# Mutating a minibinder against a YceI-like protein

The starting design is a 63-residue minibinder that lays two helices against a YceI-like domain-containing protein from Sunxiuqinia.

Target sequence: MKRMKDILRLGTLIAVLFLGIQNLAVAQVSYMLDEAESSAFVRGTSTIHDWEMKVEQLQGSITLAEAGSINSLQKGNFQTNVESLKSDRNLMNKKTYEALKSKKHPQITVQVNSVKEVQGKLVANLVVTIAGQTQKVTDEIELKTLANQALSVQGILDLKMTSYQVEPPVALMGTIKTDDEVKVAYHLIFKQK

Starting binder: MSEEDLLFAFEQLLSAEESGDHDAAGFREARSVLERALRRGAPYFTRRSVRKMRAFLRRIRSQ

Backbone model:
Amino acid sequence: MKRMKDILRLGTLIAVLFLGIQNLAVAQVSYMLDEAESSAFVRGTSTIHDWEMKVEQLQGSITLAEAGSINSLQKGNFQTNVESLKSDRNLMNKKTYEALKSKKHPQITVQVNSVKEVQGKLVANLVVTIAGQTQKVTDEIELKTLANQALSVQGILDLKMTSYQVEPPVALMGTIKTDDEVKVAYHLIFKQK
Amino acid sequence: MSEEDLLFAFEQLLSAEESGDHDAAGFREARSVLERALRRGAPYFTRRSVRKMRAFLRRIRSQ
């Protein structure tokens, strides 16, 4: 009687521990970028007009330790092909690909190191690689949880071309100059794997 | 200046006109430089490209 009571108690304890371990494993959630519902635009200025290029292909994923909690981010990686940047002008596209050295460096990548709340705002810590040059940057993001448990992340990332050893294009012997500052406006939809 | 460089500048002027974002002073200077460069280069450029740029320059002069 005593031996059977001890065996049943041990079996109960093991089952409770096993259920607890399984619950911890399920808490981590991976999300994939929904390319069709997401958008990113590269915007800049010049001596004669504002210009825009659409990012036509963008892939990425994030892993959170707690579902829906962006500040629990463990991993985030994004990439696009340089030649997926498109404007309405073929020669602008060609000049952009040349300036970004697309033949040698065909991808732009972003690694998300962390997302932290700072003074009530969400701040992403990013590692951006463009044209073979890597920069650590920060960006304020806006997060929304959608009805289907998808996540909406949006923001505007400020970059300088010269930070990546990319010379801003010029034309007409310097009469038309592209400004160094670039804004990447993004609206990203993440869906659970 | 090469035909490609001039055509790139022409694309930028087209975009500035279409968007309505063009600065009158900056646009006018770029137009004047384009016009002079086209005049010097026209004998060496494709006929289609020269025609397109001349038609544009005539159109915006009348505005």

On the binder's first helix, Phe8 rests against target Leu91, Met92, Lys95 and Ala171, while Glu11 hydrogen-bonds to the target backbone. Binder Glu4, Asp5 and Glu18 pair with target Lys94, Lys95 and Arg89, respectively. The second helix meets target Leu172, Thr175 and Ile176.

All structures and binding effects here are computed and would need testing in the laboratory. Each trial is compared with the parent sequence, the best design up to that point.

## Trial 1: p.Glu11Leu and p.Glu18Pro

Binder Glu11 lies against target Arg89 and Leu91 and hydrogen-bonds to the backbone of Leu91 and Met92; Glu18 pairs with Arg89. The calculation strongly disfavors the mutations and finds no reliable pose. Leucine cannot make those hydrogen bonds, and proline removes a charge and may distort the helix, so either could be responsible.

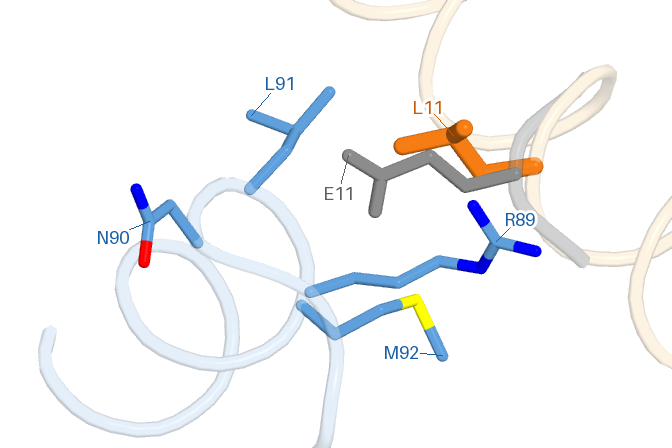
p.Glu11Leu beside target Arg89, Leu91 and Met92, with the old side chain gray, the new one orange and target residues blue. The close-ups each come from a single predicted structure, whose polar contacts are dashed; the description keeps to bonds found in a majority of the models.

## Trial 2: p.Asp21Lys and p.Gly26Ala

Binder Asp21 grazes target Ile48, and Gly26 grazes Thr47 and Ile48. The result is a predicted gain, and both mutations enter the parent sequence. Ala26 now packs against Thr47, while Lys21 only brushes Ile48 and His49. The added methyl may fill a gap and steady the helix, but the mutations' contributions cannot be separated.

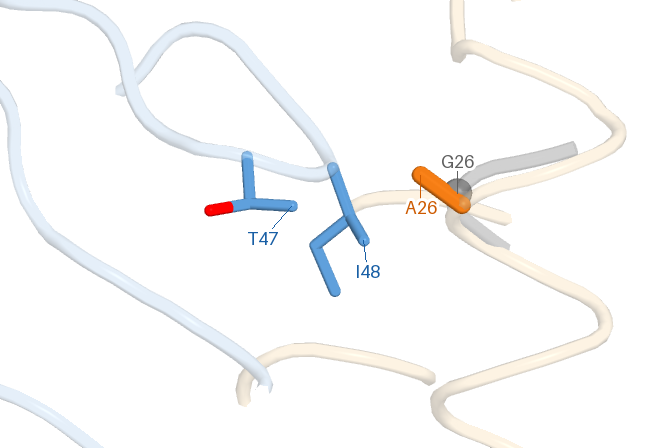
p.Gly26Ala beside target Thr47 and Ile48.

## Trial 3: p.Phe8Trp and p.Glu18Tyr

Binder Phe8 contacts target Leu91, Met92, Lys95 and Ala171; Glu18 pairs with Arg89, close to the like-charged Asp88. The modelled interface deteriorates sharply, leaving no dependable pose. Tryptophan may be too bulky here, and tyrosine gives up the salt bridge.

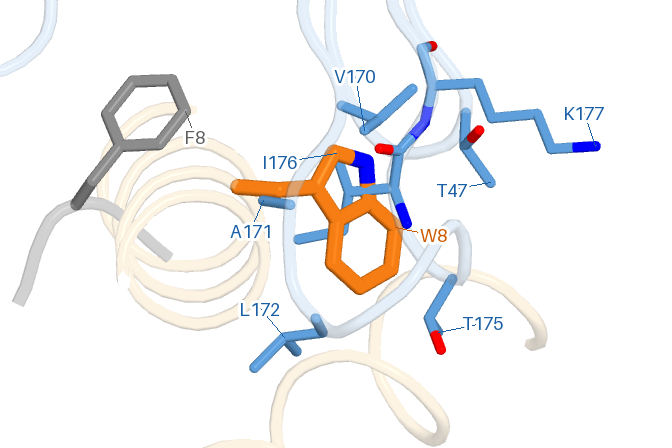
p.Phe8Trp, with the variant laid onto the parent's pose, shown with target Val170, Ala171, Leu172 and Ile176.

## Trial 4: p.Glu11Leu and p.Leu13Tyr

Binder Glu11 bonds to the target backbone, and Leu13 touches target Ile48. The predicted loss is large, and the binder's placement becomes uncertain. Both variants carrying Leu11 behave this way, suggesting that glutamate's hydrogen bonds matter, although each includes another mutation.

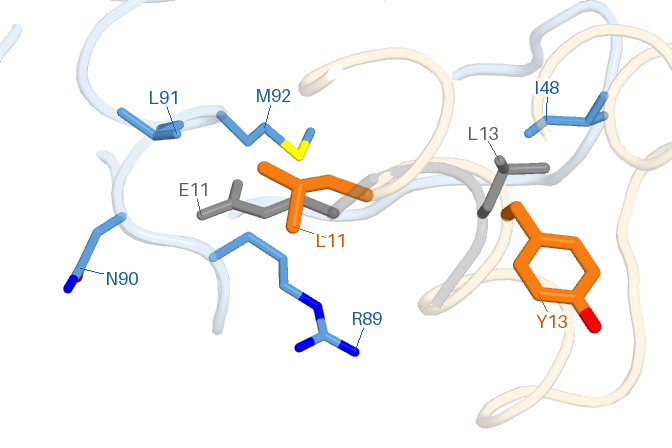
p.Glu11Leu and p.Leu13Tyr, overlaid on the parent's pose, with target Ile48, Arg89, Leu91 and Met92.

## Trial 5: p.Lys21Tyr and p.Leu34Arg

Binder Lys21 brushes target Ile48 and His49, while Leu34 packs against Leu172. These mutations are expected to reduce affinity greatly. Tyr21 gains packing on Ile48, but Arg34 hardly reaches Leu172, and binder Met1, Glu4 and Leu13 lose contacts. A charge replacing a hydrophobic helix residue may unsettle the binder's arrangement.

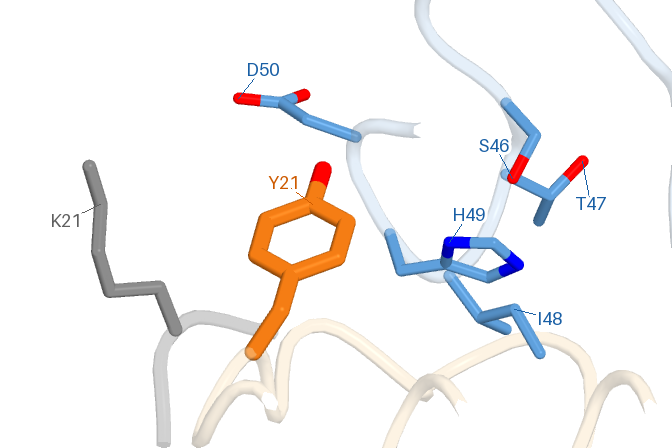
p.Lys21Tyr near target Thr47, Ile48 and His49.

## Trial 6: p.Gln12Ser and p.Glu18Asp

Binder Gln12 packs against and hydrogen-bonds to target His49; Glu18 pairs with Arg89. Shortening both is predicted to impair binding. Asp18 keeps the salt bridge, but Ser12 touches Ile48 instead of His49, and binder Leu14, Ala16 and Ala26 lose contacts. Reach may matter as well as polarity.

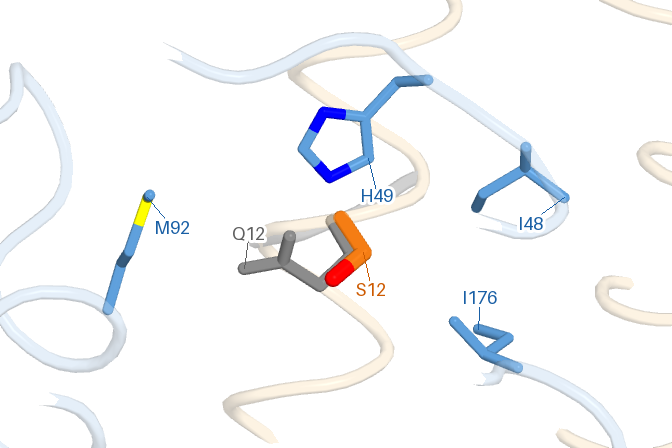
p.Gln12Ser with target Ile48, His49, Met92 and Ile176.

## Trial 7: p.Gln12His and p.Ala30Phe

Binder Gln12 bonds to target His49, and Ala30 touches Ile176. The calculation strongly disfavors this pair. His12 retains the hydrogen bond, and Phe30 spreads across target Thr47, Ile48, Leu172, Thr175 and Ile176. Yet binder Leu13, Ala16 and Ala26 lose packing, so the larger rings may displace their neighbors.

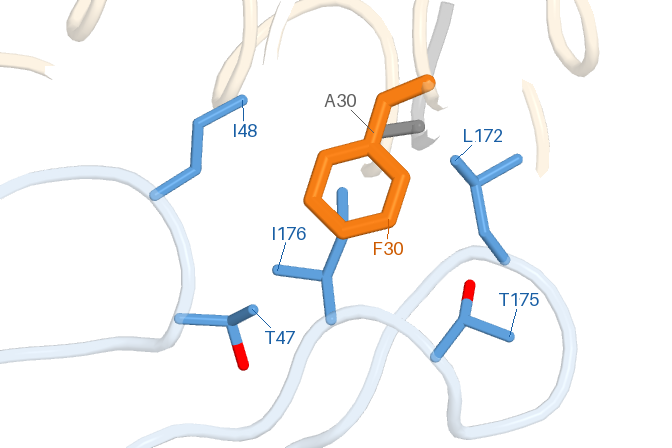
p.Ala30Phe among target Thr47, Ile48, Leu172, Thr175 and Ile176.

## Trial 8: p.Glu11Trp and p.Ser15Tyr

Binder Glu11 bonds to the backbone of target Leu91 and Met92; Ser15 touches His49 and hydrogen-bonds to Arg89. A large predicted loss follows. Trp11 still packs against Arg89 and Tyr15 against His49, but the hydrogen bonds disappear. Aromatic packing seems a poor substitute for these polar interactions.

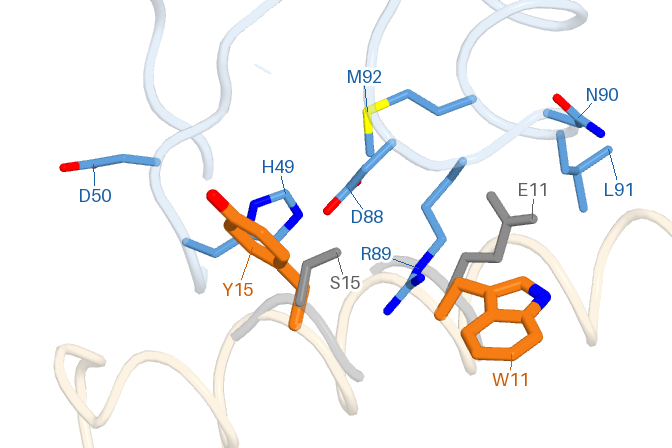
p.Glu11Trp and p.Ser15Tyr near target His49, Arg89, Leu91 and Met92.

## Trial 9: p.Glu4Trp and p.Glu29Gln

Binder Glu4 touches target Leu91 and pairs with Lys94, near Glu98; Glu29 rests on Thr175. The modelled interface deteriorates. Both replacements preserve their packing, but the Lys94 salt bridge is gone, as is the one between binder Asp5 and target Lys95. Weaker attraction to these lysines is a plausible cause.

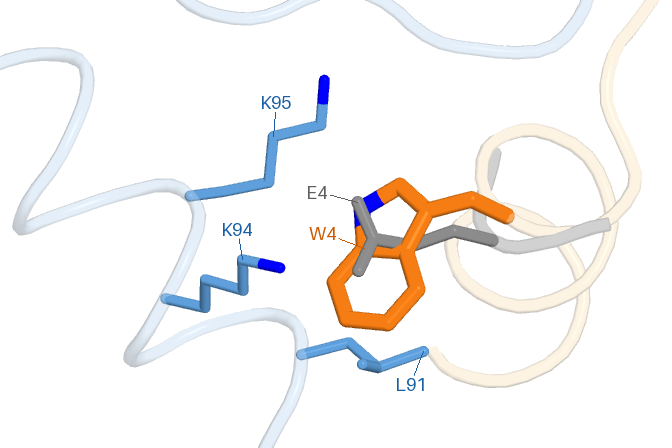
p.Glu4Trp beside target Leu91, Lys94 and Lys95.

## Trial 10: p.Phe8Leu and p.Lys21Ile

Binder Phe8 sits among target Leu91, Met92, Lys95 and Ala171, while Lys21 skims Ile48 and His49. The mutations are expected to reduce affinity. Leu8 no longer reaches Met92 or Ala171, and Ile21 only grazes Ile48. Leucine probably underfills the site, despite new target contacts from binder His22.

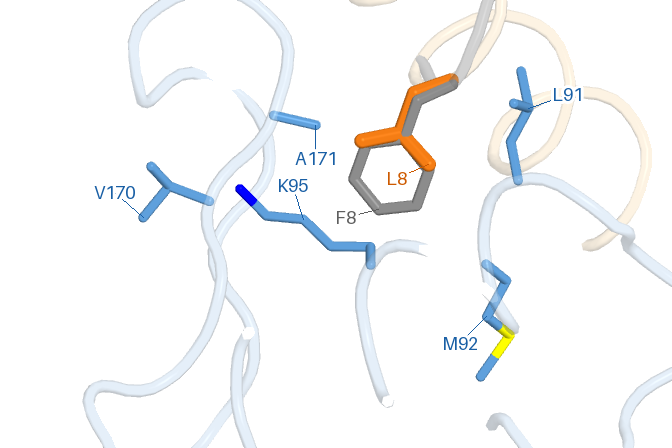
p.Phe8Leu with target Leu91, Met92, Lys95 and Ala171.

## Trial 11: p.Ala9Gly

Binder Ala9 packs against target Leu172. Removing its methyl is predicted to improve binding, and Gly9 joins the parent sequence. Glycine only brushes target Ala171, Leu172 and Ile176, but binder Asp5 now packs against Ala171, and Glu4 takes over its salt bridge to Lys95. Binder Gln12 loses its hydrogen bond to target His49. Glycine usually costs helix stability, but here it may let the helix settle closer to the target loop.

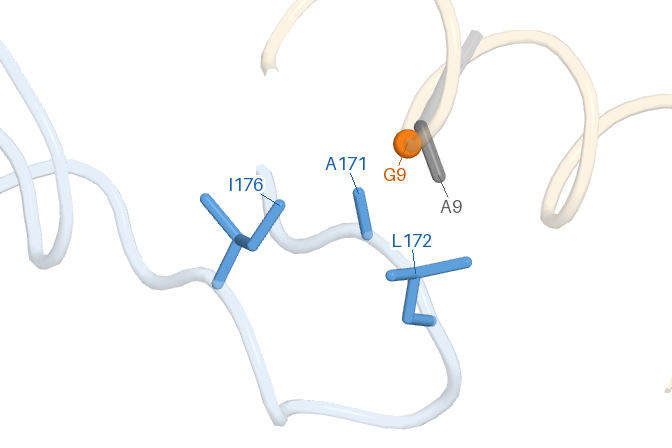
p.Ala9Gly facing target Ala171, Leu172 and Ile176.

## Trial 12: p.Asp5Thr and p.Gln12Val

Binder Asp5 now hydrogen-bonds to the backbone of target Leu172 and Met173, and Gln12 packs against His49. The calculation disfavors the substitutions. Thr5 makes no lasting contact, Val12 touches Ile176 instead, and binder Met1 leaves Leu172. Losing aspartate's backbone bonds may loosen the start of the helix.

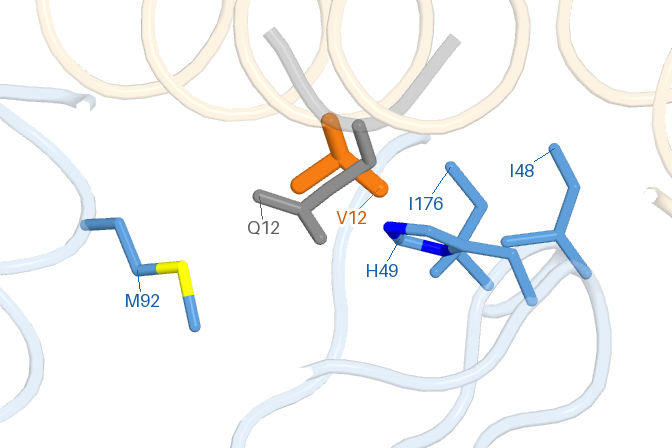
p.Gln12Val with target Ile48, His49 and Ile176.

## Trial 13: p.Glu4Asn and p.Phe8Ile

Binder Glu4 pairs with target Lys94 and Lys95; Phe8 spans Leu91, Met92, Lys95 and Pro169 through Ala171. Affinity is expected to fall sharply. Asn4 offers only a hydrogen bond to Lys95, and Ile8 reaches just Lys95 and Ala171. Binder Glu11 gains a salt bridge to target Arg89 but loses its backbone hydrogen bonds, suggesting that the helix shifts.

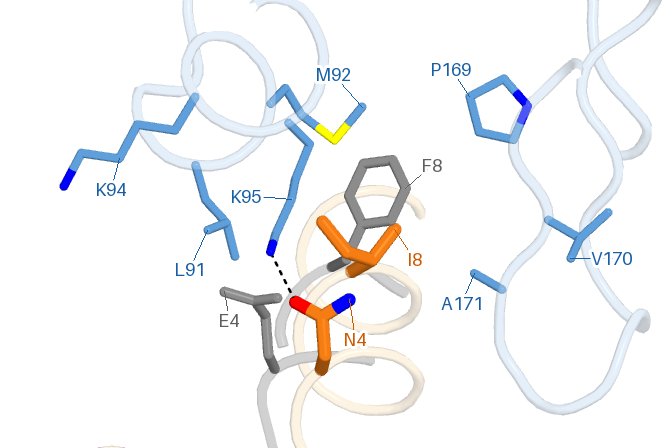
p.Phe8Ile and p.Glu4Asn near target Met92, Lys94, Lys95 and Ala171.

## Trial 14: p.Ser19Gln

Binder Ser19 has no persistent target contact. Predicted binding is essentially unchanged, so the parent sequence stays. Gln19 packs against target Asp50 and hydrogen-bonds to its backbone, but binder Ala16, Asp23 and Ala26 lose contacts nearby. The gains and losses may cancel.

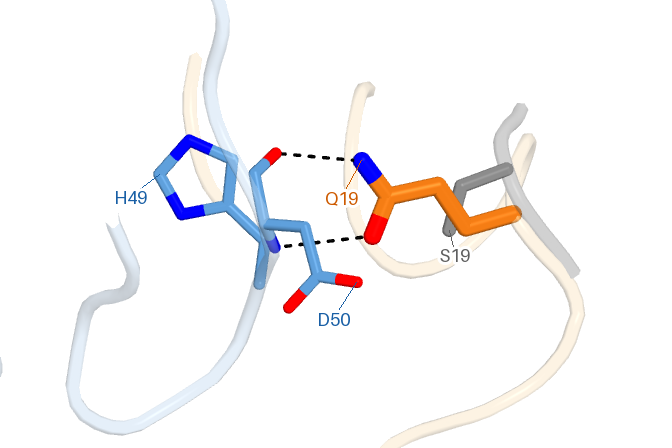
p.Ser19Gln beside target His49 and Asp50.

## Trial 15: p.Ser15Arg

Binder Ser15 touches target His49 and hydrogen-bonds to Arg89. This mutation brings a predicted loss. Arg15 forms a salt bridge with target Asp88 but sits close to the positive Arg89, and binder Glu11 loses its bonds to the backbone of Asn90 and Leu91. Crowding and repulsion probably outweigh the new pairing.

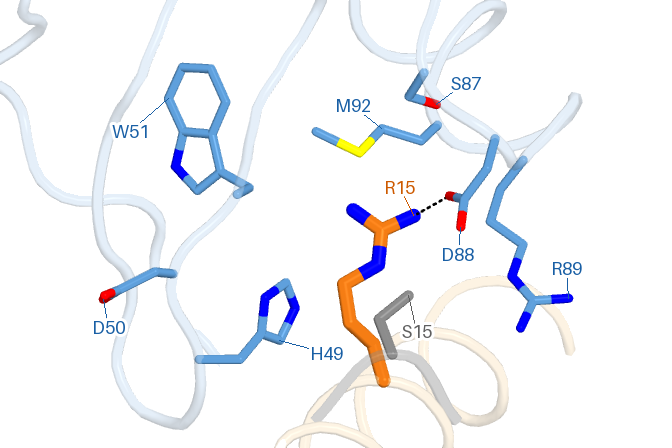
p.Ser15Arg among target His49, Asp88 and Arg89.

## Trial 16: p.Ala37Gly

Binder Ala37, on the second helix, makes no steady contact with the target. The calculation is about neutral, and the mutation is not kept. Gly37 also stays clear of the target. Binder Asp23 and Val33 lose contacts, so the contacts alone do not explain the tie.

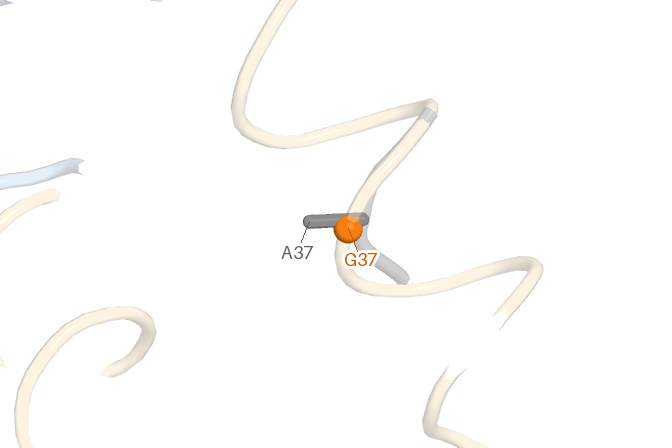
p.Ala37Gly, with no target residue near enough to draw.

## Trial 17: p.Asp5Ile

Binder Asp5 packs against target Ala171 and Leu172 and bonds to the backbone of Leu172 and Met173. The mutation is predicted to impair binding. Ile5 merely grazes target Lys95, and binder Met1 again leaves Leu172. This single change supports the inference that the loop suits a carboxylate able to accept backbone hydrogen bonds.

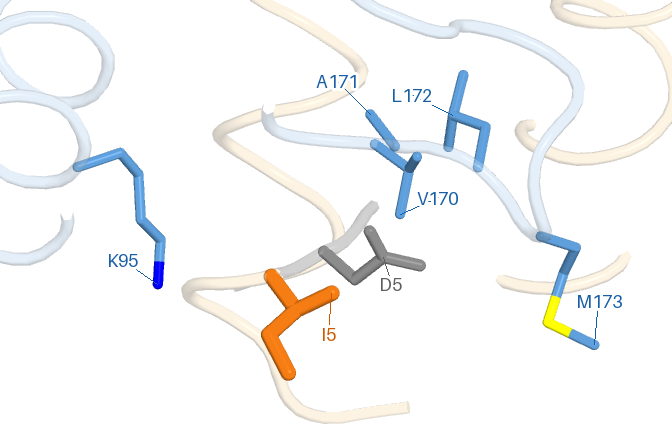
p.Asp5Ile with target Lys95, Ala171, Leu172 and Met173.

## The resulting design and what the target wants

The best design comes from trial 11 and carries p.Ala9Gly, p.Asp21Lys and p.Gly26Ala. It is favored over the start, and its interface is predicted with confidence.

Final binder: MSEEDLLFGFEQLLSAEESGKHDAAAFREARSVLERALRRGAPYFTRRSVRKMRAFLRRIRSQ

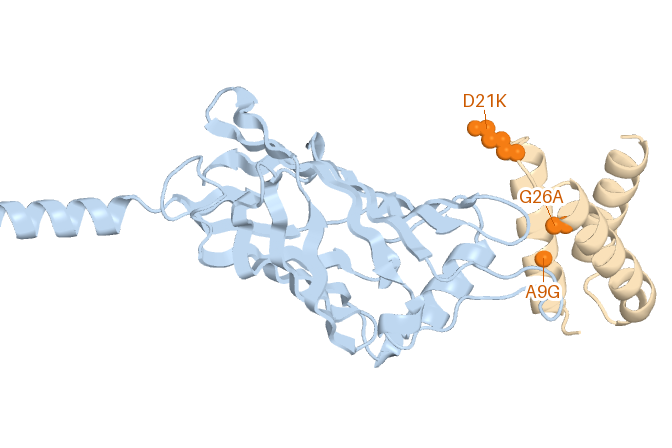
The final complex, with the target pale blue, the binder pale orange and side chains that differ from the start as orange spheres.

The predictions favor a first helix that combines hydrophobic packing with well-placed acids. Binder Phe8 fits between target Leu91, Met92 and the Pro169 to Ala171 loop. Asp5 and Glu11 bond to the target backbone, Glu4 pairs with Lys94 and Lys95, and Glu18 with Arg89. Gln12 and the small, polar Ser15 suit target His49 and Arg89.

Small residues are favored at close approaches: Gly9 opposite target Leu172 and, less certainly, Ala26 against Thr47 and Ala30 against Ile176.

The calculations argue against removing those acids, resizing Phe8, or placing bulky residues at binder positions 15 and 30. Only the changes at 5, 9 and 15 among these are tested alone, so the other preferences remain inferences from paired mutations. Added contacts seem to offer little when they disturb those already holding the binder.